# Fitting an antibody to a charged surface of FAM102A-like

A surface that mixes charged side chains with exposed backbone poses a chemical problem. Its polar groups are already satisfied by water, and a binder must compensate for each one it buries. The site on the target, a FAM102A-like protein from Bilateria, was of this kind: strands rich in lysine and arginine, bordered by loops containing glycine, aspartate and hydrophobic residues.

Target sequence: MKKKRFKFQVNFSLEELSSVPFVNGIIFSKVRLLDGGGFSDISTREEVNNHRVKWNTKFCFHCKMSANASTGILDPCMCRVSVRK

Starting antibody Fv: VH: EVQLQESGPSLVKPSQTLSLTCSVTGDLDDDLEVSWIRKFPGNKLEYMGYIDTKGDTNYHPSLKSRISITRDTSKNQYYLQLNSVTTEDTATYYCARYGLDYWGQGTSVTVSS VL: DIVLTQSPATLSVTPGDSVSLSCRASQSVGSFLHWYQQKSHESPRLLIKYASRLESGIPSRFSGSGSGTDFTLSINSVETEDFGMYFCQQYYLEVTTFGGGTKLEIK

Predicted structure:
Amino acid sequence: MKKKRFKFQVNFSLEELSSVPFVNGIIFSKVRLLDGGGFSDISTREEVNNHRVKWNTKFCFHCKMSANASTGILDPCMCRVSVRK
Amino acid sequence: EVQLQESGPSLVKPSQTLSLTCSVTGDLDDDLEVSWIRKFPGNKLEYMGYIDTKGDTNYHPSLKSRISITRDTSKNQYYLQLNSVTTEDTATYYCARYGLDYWGQGTSVTVSS
Amino acid sequence: DIVLTQSPATLSVTPGDSVSLSCRASQSVGSFLHWYQQKSHESPRLLIKYASRLESGIPSRFSGSGSGTDFTLSINSVETEDFGMYFCQQYYLEVTTFGGGTKLEIK
């Protein structure tokens, strides 16, 4: 089955993390595209407040995704979000 | 579509620094993350680390004290330095892009007096 | 580190045979397990991503299965160009690791 590749602009919003297992600290997230491109970037560094952290960080990047030409169904494209101190 | 090629010395003396270059060409319409991998005699593969699209690095813990991965984005070149080499660093060294779908052809490095 | 144990270390077969290669992880890696082929004097070639997703350009006689800790690469009707080394790789953690490899050789 022949697959076609498409280039998408992805607008990814990293808003908040809830149920954080600690009550304080400064943390950030790294967003790393594992397929379709080499995008990597970090969020702002934000304080944990009441078991929550709010980043409200937006990322814009391109991703090349493959699809079955007859069905139009896209292959999965993985993105890793790592929470780091 | 993307080509990577390693270059550098084939022989390095113990206690010296191994320096390799990865030159990347082809269809580079996205930011590029580059990884370094080595294959020891006996066919064992070791992932050494990567440099991401923002220039930040991540290294295998066993190498962290001796390794440096850097880049020159204007030349599309990526550099590996490995300090204080011993005969145990004798290997074929590869660079590869994110996802490890495109690899260089590899460069053989022998560490010997 | 996540240790990947491949078995058997060597598998001797005749072209036309069907074979299965095993990779076991020391802890769950979900489906974040990839397979590579490396022939003599060549670079590794990515065959399968995420346990079962066949890469573009790889013959359909290759397939992968498994999740968690136990994974299998299958080759239906081995061809002469298939002889060489096969490695599994976990991409679950930032520090990725490879298995020790299985050598597929002609009987």

All structures and outcomes here came from computational prediction, and none was confirmed by experiment. HC and LC mark the antibody's heavy and light chains, each numbered sequentially, and residues without a chain label belong to the target. Each variant was compared with the reference, the best design up to that point.

## The CDR3 loops

LC Y92N, in CDR-L3, caused a large predicted loss of affinity. The tyrosine had hydrogen-bonded to R80 through its backbone, and the variant could not be placed confidently on the target. Asparagine offers the same backbone groups, so that contact does not explain the loss. The ring may have supported the loop's shape.

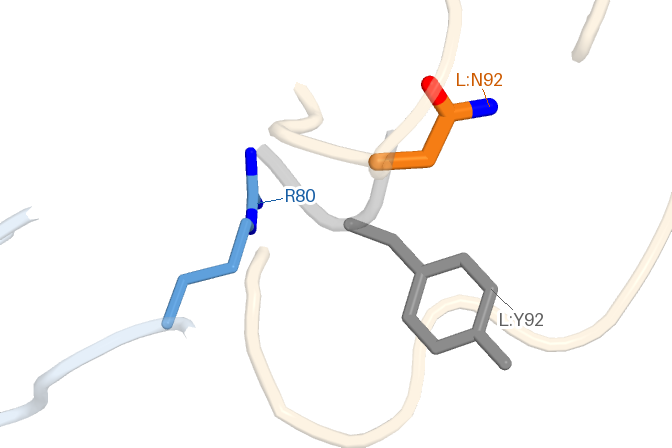
LC Y92N is overlaid on the earlier pose near R80, with the old side chain in gray, the new one in orange and target residues in blue. Only one of the repeated predictions is pictured each time, with dashes for its possible hydrogen bonds; the discussion ignores those that don't recur across predictions.

Predicted affinity decreased with HC Y98S, in CDR-H3. The tyrosine had lain against G36, G37 and G38 and hydrogen-bonded to the G37 backbone, whereas the serine variant had no reliable pose. Glycines leave their peptide groups exposed for a flat ring to cover, and serine was probably too small to do so.

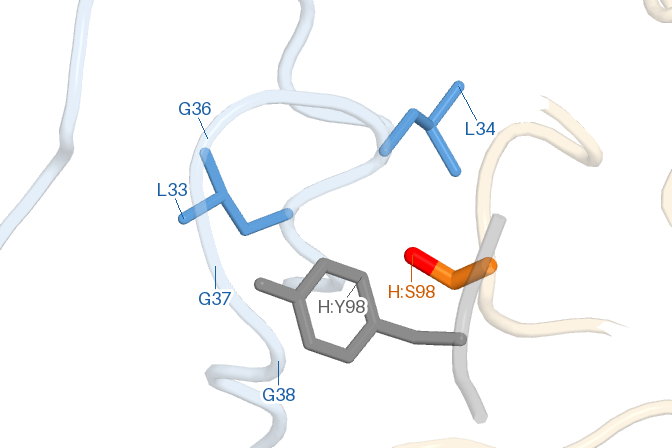
HC Y98S is shown with the target segment from L33 to G38.

LC E94Y, back in CDR-L3, was predicted to be strongly deleterious. The glutamate had formed salt bridges with R32, R80 and R84 and rested against R80. With tyrosine, the model found no convincing arrangement of the complex. A bulky neutral ring presumably could not replace a carboxylate among these arginines.

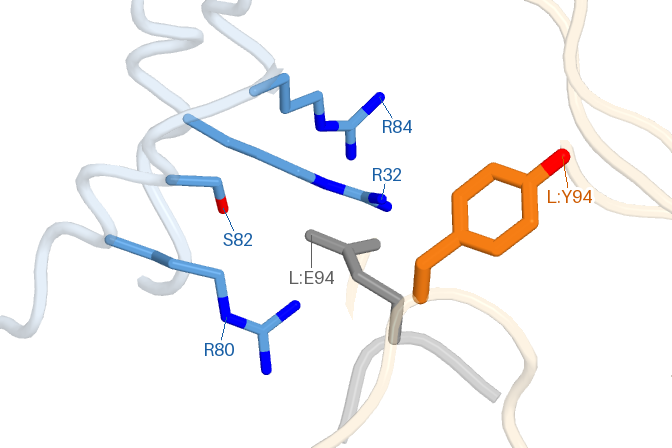
LC E94Y is shown with R32, R80, S82 and R84.

## The CDR2 loops

LC R53V, in CDR-L2, brought a predicted gain and became the reference. The arginine had touched P76 and hydrogen-bonded to its backbone, while valine packed against both D75 and P76. LC Y50 also reached P76, and the LC L54 backbone gained a hydrogen bond to K3, although HC Y98 lost its bond to G37. A compact nonpolar side chain may have let the loop settle better against the proline.

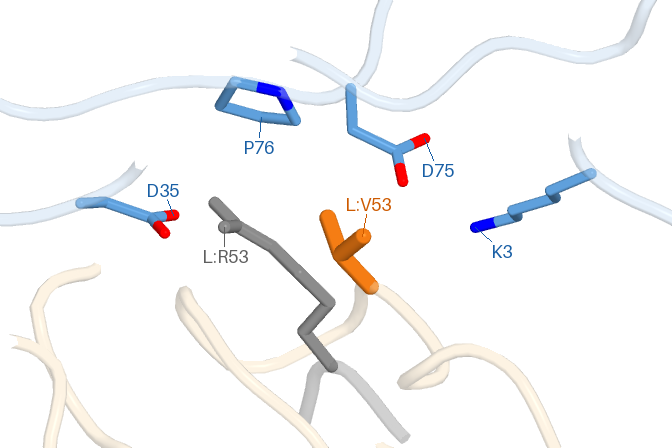
LC R53V is shown with K3, D35, D75 and P76.

Predicted affinity increased again with HC K54L, in CDR-H2, and this mutation was also carried forward. Leucine lay against S40 and D41, as lysine had. Nearby, HC D56 gained a salt bridge with K30 and HC T53 bonded to the S40 backbone, while HC D52 lost its hydrogen bond to S40. The lysine had made no salt bridge with D41, so leucine plausibly kept the useful packing while removing a positive charge from the neighborhood of K30.

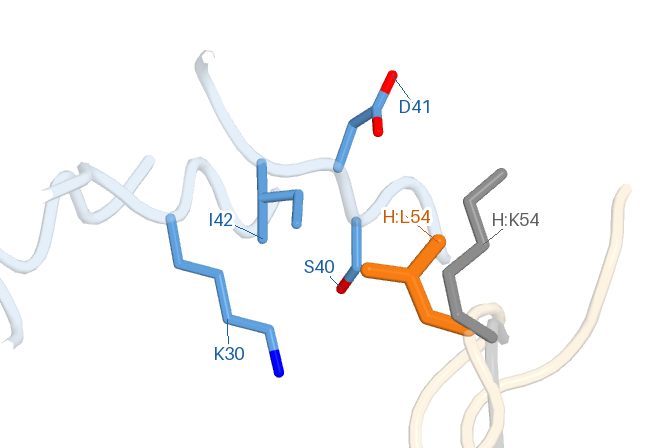
HC K54L is shown with K30, S40, D41 and I42.

## The glycine loop and the arginine cluster

HC Y98R was expected to hurt binding. Arginine gave up the ring's contact with G36 through G38, instead touching L34 and hydrogen-bonding to the L33 backbone. HC D52 also lost its packing against S40. The new hydrogen bond apparently did not make up for uncovering the glycines.

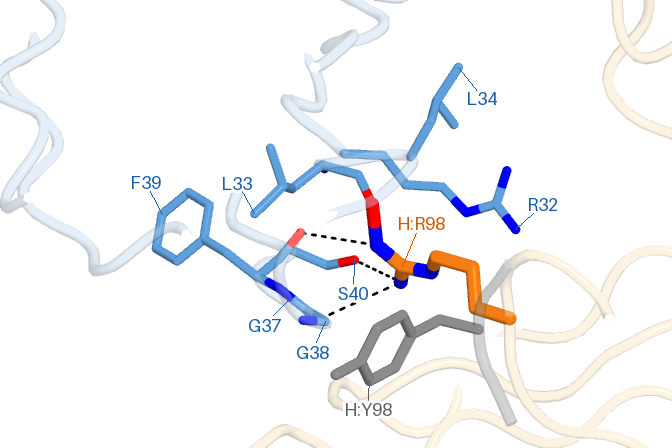
HC Y98R is shown with the target segment from R32 to S40.

LC L93S, in CDR-L3, was predicted to be neutral, and the reference kept its leucine. Both residues hydrogen-bonded to R80 through the backbone, which suggests that this side chain contributed little to the interface.

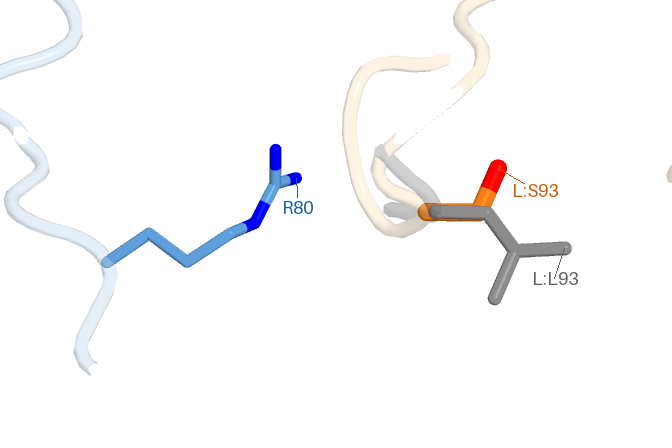
LC L93S is shown beside R80.

Predicted affinity was also about the same with LC E94D, which was not adopted. Aspartate kept the salt bridges with R32, R80 and R84 and the packing on R80, but lacked the glutamate's hydrogen bond to S82. Together with the tyrosine result, this suggested that negative charge mattered more here than exact reach.

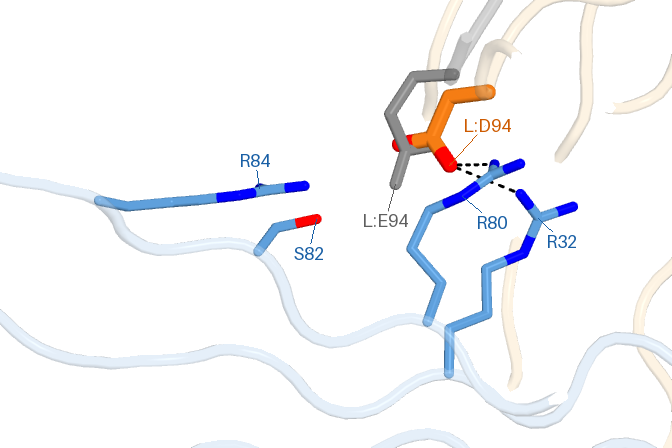
LC E94D is shown with R32, R80, S82 and R84.

HC Y98W produced no clear predicted gain or loss, so tyrosine stayed. Tryptophan covered G36 through G38 and extended to D35. Unlike serine and arginine, it preserved an aromatic face over the glycines, which was probably the feature that mattered. Its extra area brought no evident benefit.

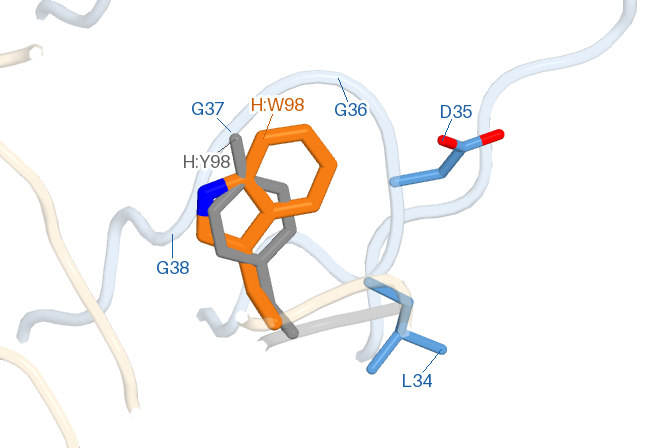
HC Y98W is shown with the target segment from L34 to G38.

## The strand edge and the patch around M78

HC T53N, in CDR-H2, was predicted to be beneficial and became the new reference. Threonine had touched G38 and hydrogen-bonded to the backbones of G38 and S40. Asparagine kept the S40 bond and packed against F39 and S40, while HC D31 gained contact with G38 and F39. The advantage may have come from a closer fit of both CDR-H1 and CDR-H2 where the target's loop enters the strand.

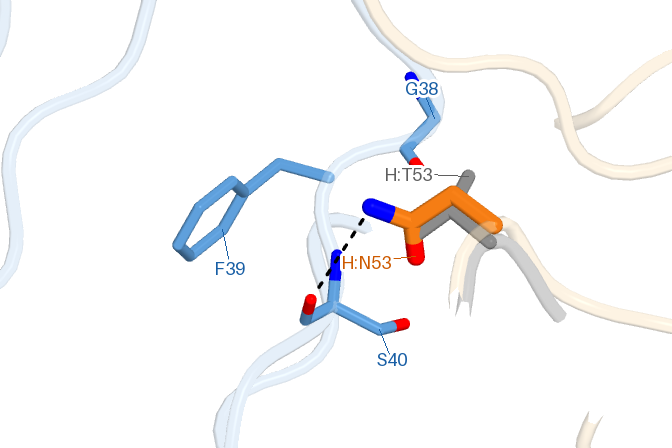
HC T53N is shown with G38, F39 and S40.

With LC Y50E, in CDR-L2, predicted affinity decreased sharply. The tyrosine had hydrogen-bonded to D35 and packed against D35, P76 and M78, and no dependable pose emerged without it. Glutamate would remove the ring from a partly nonpolar patch and put a negative charge beside D35. Either effect could have contributed.

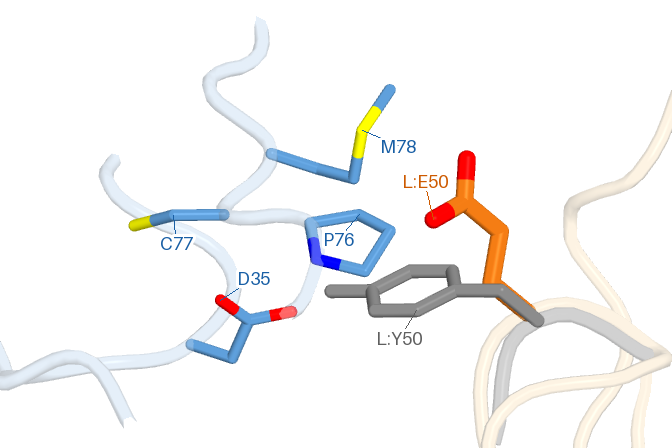
LC Y50E is overlaid on the earlier pose with D35, P76, C77 and M78.

## Around the glycine loop and its flanks

HC L100D, in CDR-H3, gave a predicted loss. Leucine had made no consistent contact with the target, whereas aspartate formed a salt bridge with R5. However, HC R97 now lay close to K64, another positive charge. That repulsion, or a disturbance of the loop on losing leucine, may have outweighed the new ion pair.

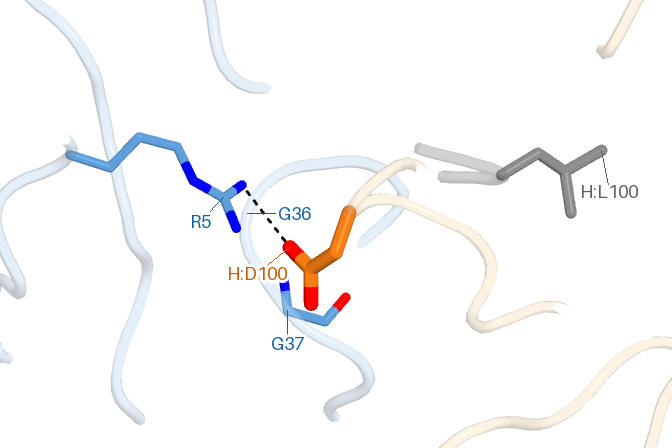
HC L100D is shown with R5, G36 and G37, with the earlier binder overlaid on the new pose.

HC Y98R, now tested on the reference containing HC N53, was again predicted to be deleterious. Arginine packed against R32, L33, L34 and G38, and hydrogen-bonded to S40 and the backbones of L33 and F39. HC D27 also gained a salt bridge with K64. Yet G36 and G37 lost their cover, the new positive charge sat near R32, and the packing of HC D52 on S40 and HC N53 on F39 disappeared. The added polar contacts seemingly did not repay these costs.

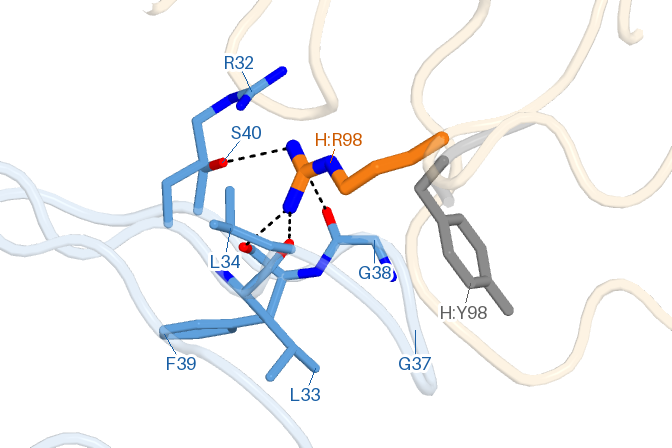
HC Y98R is shown in this background with the target segment from R32 to S40.

HC L32Y, in CDR-H1, left predicted affinity essentially unchanged and was not retained. Both side chains only grazed G38, so the ring found little to cover. Elsewhere, the salt bridge between framework residue LC K49 and D35 was lost without an evident net penalty.

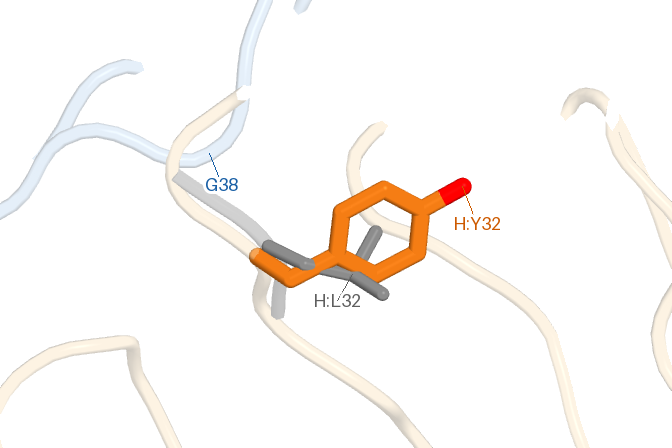
HC L32Y is shown beside G38.

LC Y50D was expected to hurt binding severely. The tyrosine's hydrogen bond to D35 and its packing on D35, P76 and M78 gave way to an uncertain pose. Carboxylates of either length thus fared alike, consistent with a need for the ring, repulsion from D35, or both.

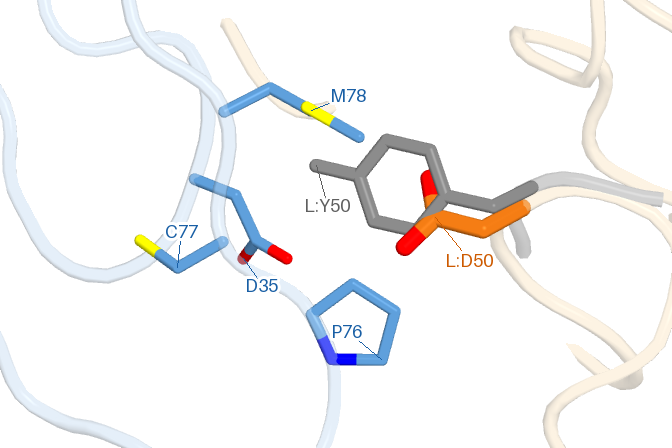
LC Y50D is overlaid on the earlier pose with D35, P76, C77 and M78.

## What the site asks of a binder

The best design combined LC R53V with HC T53N/K54L. It had a confidently modelled interface and a large predicted gain over the starting antibody.

Its sequences were: VH: EVQLQESGPSLVKPSQTLSLTCSVTGDLDDDLEVSWIRKFPGNKLEYMGYIDNLGDTNYHPSLKSRISITRDTSKNQYYLQLNSVTTEDTATYYCARYGLDYWGQGTSVTVSS VL: DIVLTQSPATLSVTPGDSVSLSCRASQSVGSFLHWYQQKSHESPRLLIKYASVLESGIPSRFSGSGSGTDFTLSINSVETEDFGMYFCQQYYLEVTTFGGGTKLEIK

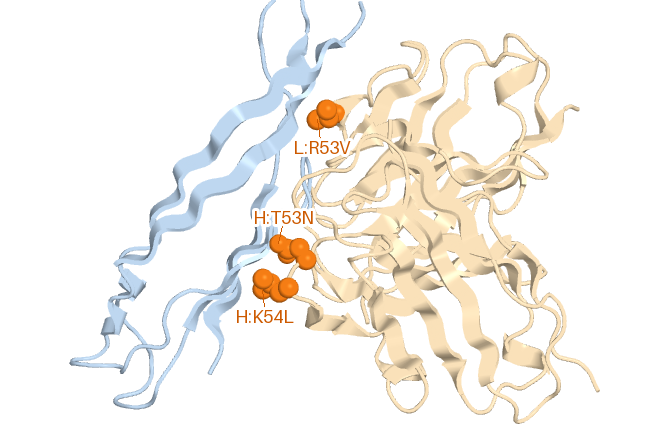
The final complex shows the target in pale blue, the binder in pale orange and the side chains that differ from the start as orange spheres.

The predictions favored a carboxylate at LC 94, either glutamate or aspartate, facing R32 and R80. They favored an aromatic ring at HC 98, tyrosine or tryptophan, over G36 through G38. They also favored keeping tyrosine at LC 50, against D35, P76 and M78, and at LC 92, though the latter's role remained unclear. HC D29, HC E33, HC D52 and HC D56 supplied further salt bridges to the target's basic residues, but were not tested by mutation.

The predicted gains came from uncharged side chains that fitted locally: valine at LC 53 against P76, leucine at HC 54 over S40 and D41, and asparagine at HC 53 along F39 and S40. LC 93 and HC 32 tolerated the substitutions tried.

The predictions argued against acids at LC 50, serine or arginine at HC 98, and trading the charge at LC 94 for a ring. They also disfavored aspartate at HC 100 despite its salt bridge. On this largely basic surface, a negative charge was predicted to help only in the right surroundings.